Interviewer: What surface does the binder cover?

Designer: A patch of strands and connecting loops, with a helix alongside, on a HicA-like toxin from an unclassified Woodruffvirus; the sequence may be just one domain. Nothing here is measured: structures and binding effects are all model predictions.

Interviewer: The target's sequence is: MMAGLRKDVDRILKRLEADYDCTVRSTGKDHWRVTRPGHQPITMSRTPSDQRVLRNIEADVRKYLGIDLKKRG

The starting binder, a nanobody numbered sequentially along its chain, is: QVQLVESGGGLVQAGGSLRLSCAASESISSLWDMGWFRQAPGPEREFVATIELSTGETYYRNSVKGRFTISRDNAKNTVYLQMNNMKPEDTAVYYCAADDVSNSNYGPKFDYWGQGTQVTVSS

The two are predicted to dock like this:
């Protein structure tokens, strides 16, 4: 697991909590549960294996939470 | 493998109520999430409500919050959707879905789906 990739995931999660009224919880099997009021919850692995994880997170956050991480706030 | 069977759909006048049921073929205690989704004429299946089965936490699409309530009966392995003050835009095929712990990965992944039940709200 690449240390920079995990830091990037952590940065995304902190941004979601700080800027988009999201709640992040640790769940069983080393997963995060991310919730936003009015939206479907998402679950993601805490142990990203490659760069595609970031694109998958961005896609899921956009699709299910309605947040575009490639744009300002 | 879990099989899901919806019931309770039908025709209702605007302002009316319906209660949908989703019976699971096995214990829901092994499931992570259950919920309701709907598909109207149009491009996409739409999240309506989910319940996290270990905690009882519920989540709602904004347009149904305050009108719809998801609940469960563990003894009957059943999840319900009580739909009140229904509107024509609630017209859709409603699907029950479930997600188990073994399938947790990236993003929400509901592996088990019912066949759907038609709900029609006349004006």
């Amino acid at each position: 697991m690449m240390a920079g990739l995990r830091k990037d995931v952590d940065r995304i999660l902190k941004r979601l909590e700080a800027d988009y009224d999201c709640t992040v919880r640790s769940t069983g099997k080393d997963h995060w549960r991310v919730t936003r009021p009015g939206h479907q919850p998402i679950t993601m692995s805490r142990t990203p294996s490659d760069q595609r994880v970031l694109r998958n997170i961005e896609a899921d956050v956009r699709k299910y939470l309605g947040i575009d991480l490639k744009k300002r706030g | 493998q879990v099989q899901l069977v919806e019931s309770g759909g039908g025709l209702v006048q605007a302002g009316g109520s319906l209660r949908l049921s989703c019976a699971a073929s096995e214990s829901i205690s092994s499931l992570w999430d259950m919920g309701w989704f709907r598909q109207a004429p149009g491009p996409e299946r739409e999240f309506v409500a989910t319940i996290e089965l270990s905690t009882g936490e519920t989540y709602y699409r904004n347009s149904v919050k305050g009108r719809f309530t998801i609940s469960r009966d563990n003894a009957k392995n059943t999840v319900y959707l009580q739909m009140n003050n229904m509107k024509p835009e609630d017209t859709a095929v409603y699907y029950c879905a479930a997600d188990d712990v073994s399938n947790s990965n990236y993003g929400p992944k509901f592996d088990y789906w019912g066949q759907g039940t038609q709900v029609t709200v006349s004006s």

How do they meet?

Designer: The binder's D33 in CDR1 forms a salt bridge with target R33, and E52 in CDR2 with target R25 and R33. Framework residues F37 and F47 rest against target Q40, while CDR3 runs along the strand carrying target T43. This is our first template, the design each swap is made on and judged against.

Interviewer: Round one makes W32L and D33S, both in CDR1.

Designer: That is expected to be a weaker binder. Position 32 moves from target T27 to R33, and position 33 trades its salt bridge with that arginine for a hydrogen bond. Binder D99 picks up a bridge to target R33 and Y59 a hydrogen bond to target T35, apparently without compensating. Either swap could be responsible.

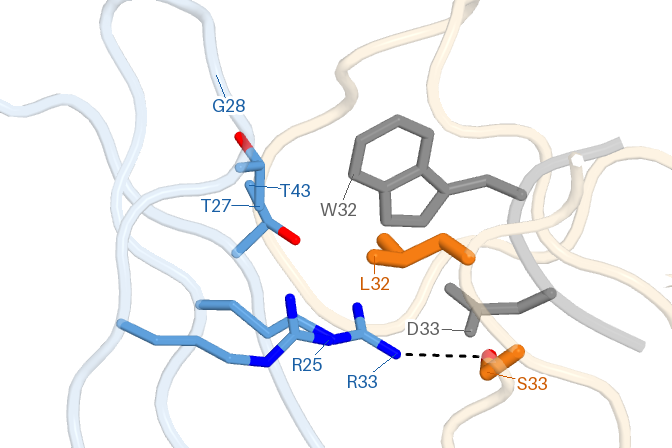
W32L and D33S near target T27 and R33, with old side chains gray, new ones orange and target residues blue. Each close-up shows one of several predicted models, with close polar atoms joined by dashes; the description keeps to bonds found in a majority of the models.

Interviewer: What about S102D in CDR3?

Designer: Predicted binding hardly moves. The serine has no stable contact, and the aspartate only grazes target K29, which binder W32 now lies against. Opposite charges that merely come close probably add little.

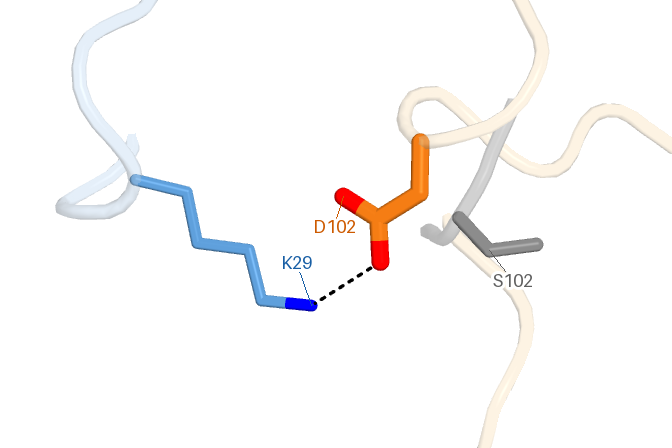
S102D beside target K29.

Interviewer: And W32N with Y106I?

Designer: Expect a comparable binder. Position 32 loses target T27. In CDR3, the tyrosine lies against target M44, S45 and V53; isoleucine keeps M44 and shifts to N56, I57 and D60. Binder N103 adds a backbone hydrogen bond to target H31, so gains and losses may cancel.

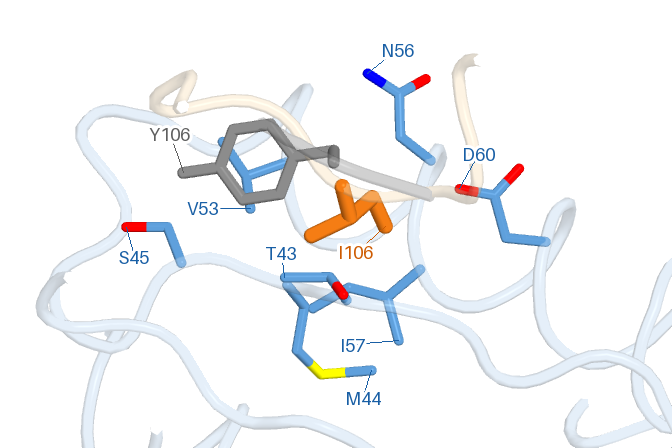
Y106I among target M44, S45, V53, N56, I57 and D60.

Interviewer: Round four is S104A, in CDR3.

Designer: Expected strength stays level. The serine's backbone hydrogen bond to target H31 disappears and alanine finds no lasting partner, so that bond seems dispensable.

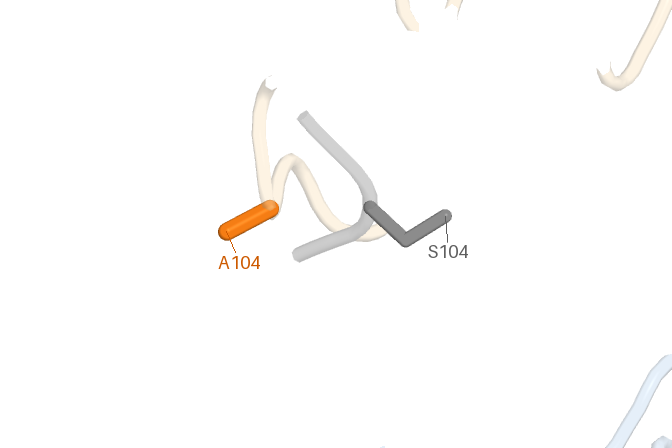
S104A, with the old binder overlaid on the new pose and no target residue close enough to draw.

Interviewer: How do Y59N in CDR2 and F110L in CDR3 fare?

Designer: They are expected to make a weaker binder. The tyrosine rests on target T35 and P41. Asparagine keeps P41 and hydrogen bonds to the backbone of target R36, G38 and H39, while binder T50 settles against P41. Position 110 just brushes target Q40 either way. Polar bonds may poorly replace the ring's packing, though F110L could contribute.

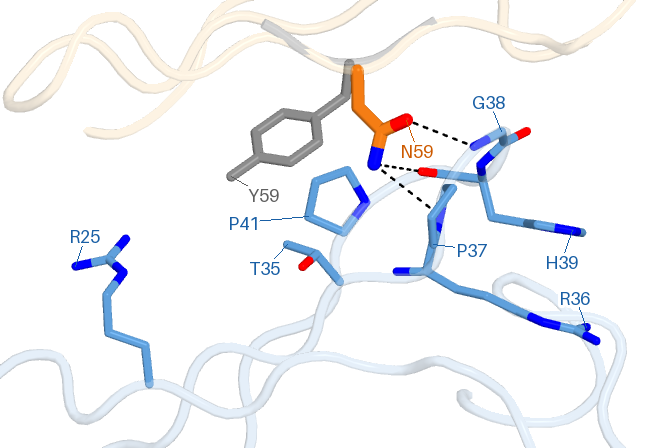
Y59N near target T35, R36, G38, H39 and P41.

Interviewer: Next, E52L with Y106R.

Designer: A weaker binder is expected. Leucine gives up the salt bridges to target R25 and R33, scarcely reaching the latter. Arginine leaves the tyrosine's partners to lie against target N56 and pair with D60. Leaving the target's arginines without their glutamate is a plausible cost, but the swaps aren't separated.

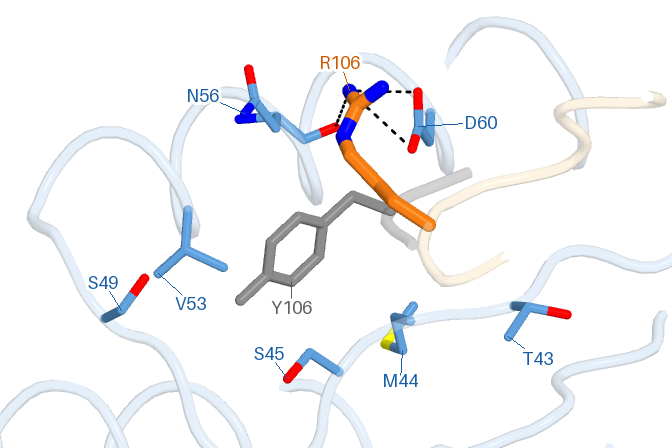
Y106R near target M44, V53, N56 and D60.

Interviewer: Round seven pairs Y59I with V101E in CDR3.

Designer: The result is expected to bind about as well as the template. Isoleucine keeps the packing on target T35 and P41, and binder T50 joins in at P41. Position 101 goes from skimming target K29 to skimming H31. Position 59 seems to accept a nonpolar side chain without a ring.

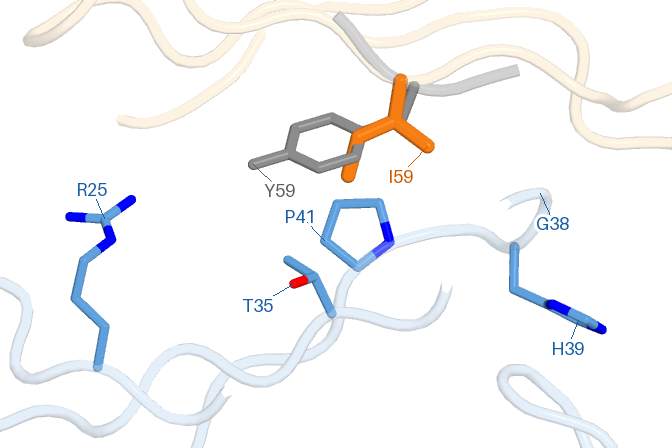
Y59I against target T35 and P41.

Interviewer: And Y59D alone?

Designer: This one is expected to be a weaker binder. The model cannot place it reliably, so its contacts are unknown. Taken with asparagine and isoleucine, it suggests that target T35 and P41 prefer a hydrophobic neighbor to a small polar one.

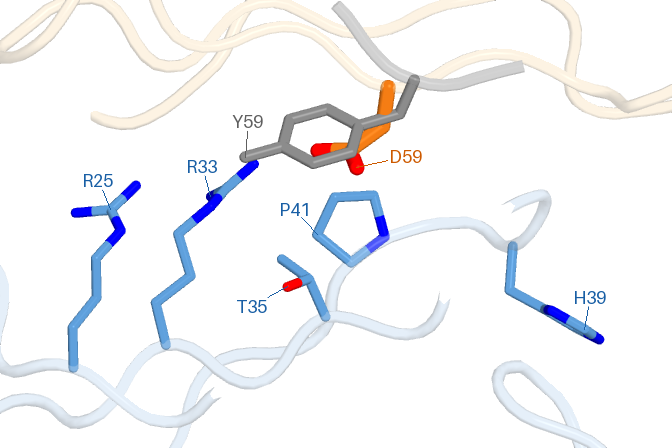
Y59D with target R25, T35 and P41.

Interviewer: What does G107Q do in CDR3?

Designer: It leaves predicted affinity about where it is. Glycine hydrogen bonds to target T43, backbone to backbone; glutamine loses that and leans on target D60, perhaps an even trade.

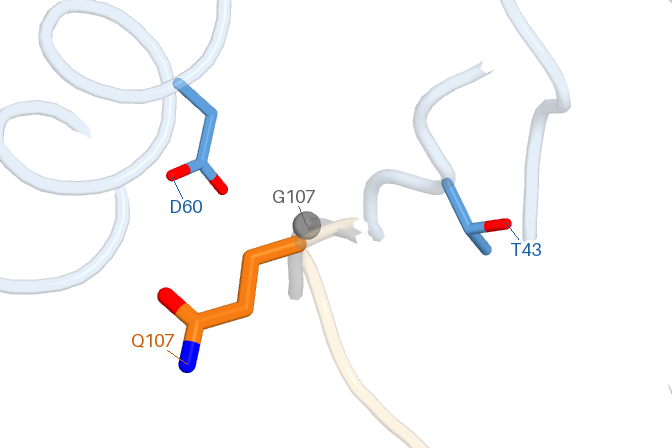
G107Q near target T43 and D60.

Interviewer: Round ten is V101K and N103D, both in CDR3.

Designer: Neither a stronger nor a weaker binder is expected. The valine only skirts target K29, the asparagine has no stable partner, and neither new charge finds one. Binder W32 also slips off target T27, at no evident cost.

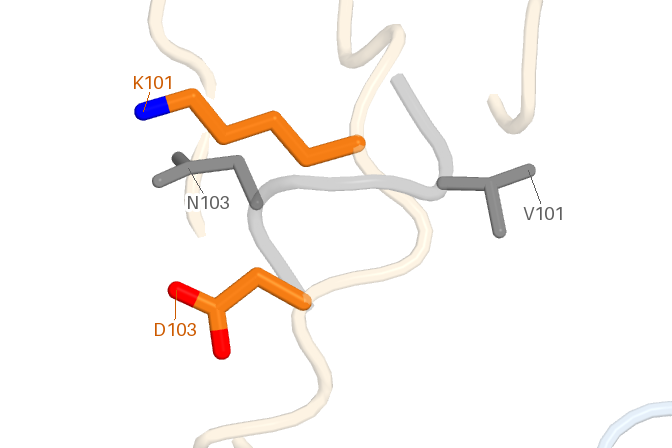
V101K and N103D, with the old binder overlaid on the new pose and no target residue near enough to show.

Interviewer: What about T50R in CDR2?

Designer: It is expected to be a much weaker binder. The threonine sits lightly by target P41, and the variant has no trustworthy pose. A long, positive side chain may crowd that spot or repel target R33, but that is inference.

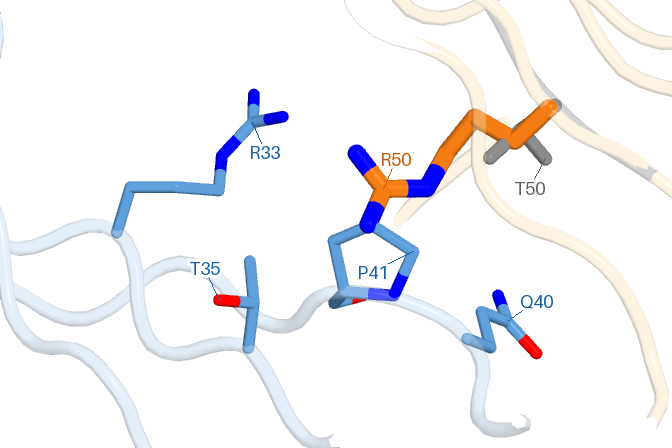
T50R overlaid on the earlier design's pose, near target R33, T35, Q40 and P41.

Interviewer: Round twelve combines L31F in CDR1 with P108G in CDR3.

Designer: The pair is expected to give a stronger binder, and it becomes the template. Position 31 has no settled contact before or after. Proline packs against target I42 and Y64, whereas glycine makes a backbone hydrogen bond to target Q40. Binder W32 now rests on target K29, and Y106 leaves target V53. Glycine brings flexibility and a backbone NH that proline lacks, which may reseat the loop, though L31F could help indirectly.

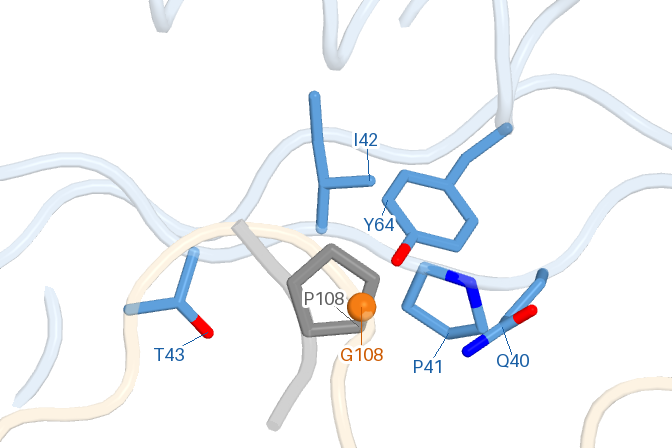
P108G near target Q40, I42 and Y64.

Interviewer: On that template, G107L?

Designer: Expect a far weaker binder. Leucine keeps the backbone bond to target T43 and also packs against it, but binder Y106 comes off target M44 and S45. The contacts don't explain so large a drop. Since glutamine is tolerated beside P108, the cause may be leucine's branched shape or the altered loop.

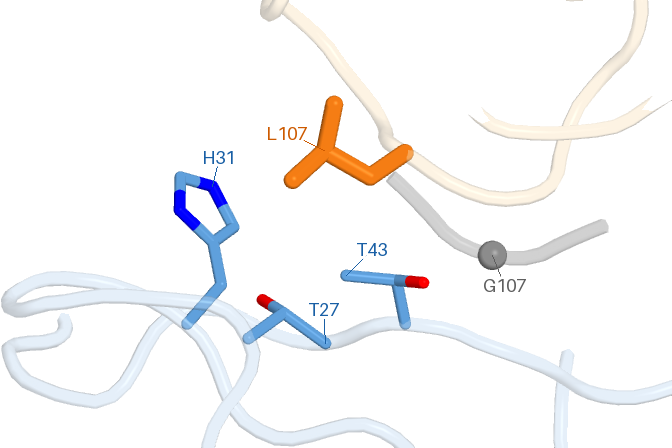
G107L near target H31 and T43, with the old binder overlaid on the new pose.

Interviewer: And Y106T?

Designer: That is expected to be a stronger binder, so it is carried forward as the template. Tyrosine lies against target H31, M44 and S45, while threonine only brushes H31, T43, S45 and D60. Lighter contact doesn't explain a gain; possibly the smaller residue lets the neighboring backbone settle.

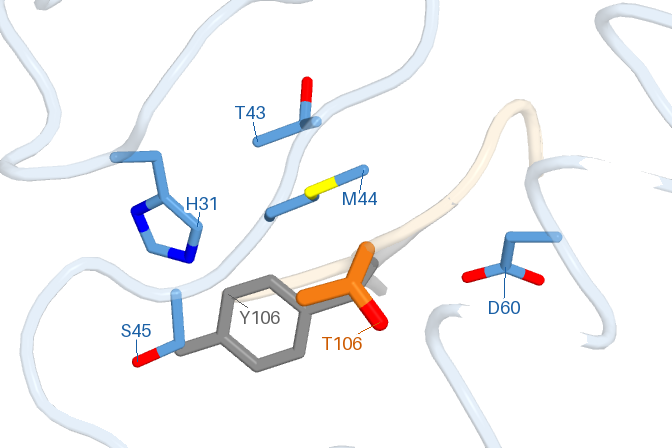
Y106T near target H31, T43, M44, S45 and D60.

Interviewer: Now D33S with D99L in CDR3.

Designer: Together they are expected to yield a weaker binder. In this template, binder D33 pairs with target R33 and D99 with target K29. Both salt bridges go, the replacements hardly reach the target, and binder W32 leaves K29. A new bridge from binder E57 to target R25 evidently falls short. Lost charge pairing is a likely cause, though neither swap is isolated.

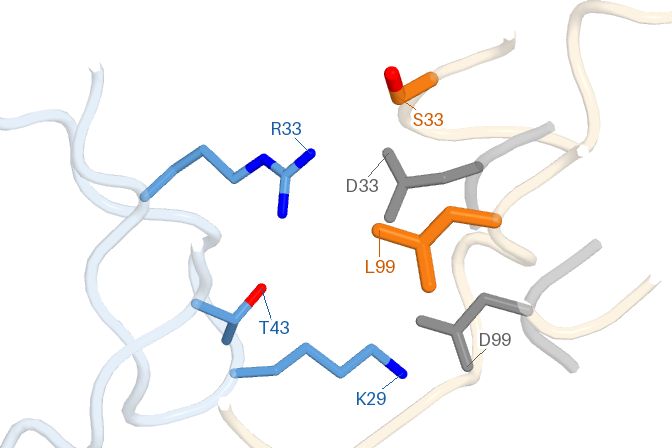
D33S and D99L near target K29, R33 and T43.

Interviewer: What of W32L with T55D in CDR2?

Designer: The expectation is a weaker binder. Tryptophan lies against target K29, whereas leucine just grazes R33, and binder D99 loses its bridge to K29. Position 55 stays at the fringe of target R25. The ring may steady the lysine in this template, but T55D could share the blame.

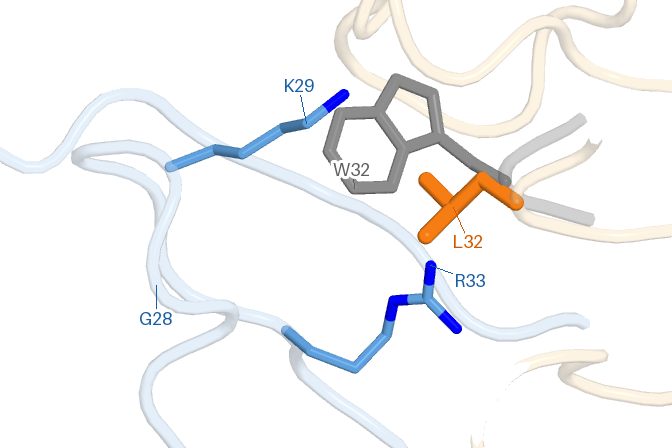
W32L near target G28, K29 and R33.

Interviewer: Which design is best overall?

Designer: The one carrying L31F, Y106T and P108G. It is expected to be a much stronger binder than the start, with moderate confidence in its modelled interface.

Its sequence is: QVQLVESGGGLVQAGGSLRLSCAASESISSFWDMGWFRQAPGPEREFVATIELSTGETYYRNSVKGRFTISRDNAKNTVYLQMNNMKPEDTAVYYCAADDVSNSNTGGKFDYWGQGTQVTVSS

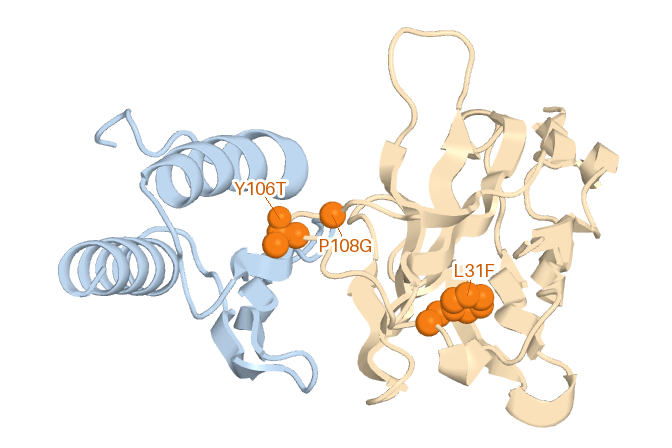
The final complex, with the target pale blue, the binder pale orange and side chains that differ from the start as orange spheres.

Interviewer: So what does this target want?

Designer: The predictions favor acids facing its basic residues: binder D33 at target R33, E52 at R25 and R33, and D99 at K29, with tryptophan at 32 alongside. They favor hydrophobic packing at the adjoining loop, with binder F37 and F47 against target Q40, and tyrosine or isoleucine at 59 over target T35 and P41. In CDR3 they favor small residues: threonine at 106, then glycines at 107 and 108, whose backbone bonds to target T43, D60 and Q40.

They disfavor arginine at binder position 50, leucine at 107 and aspartate at 59. Removing the interface acids or putting leucine at 32 also looks costly, though that evidence comes only from paired swaps. The substitutions at binder positions 101 to 104 make little predicted difference.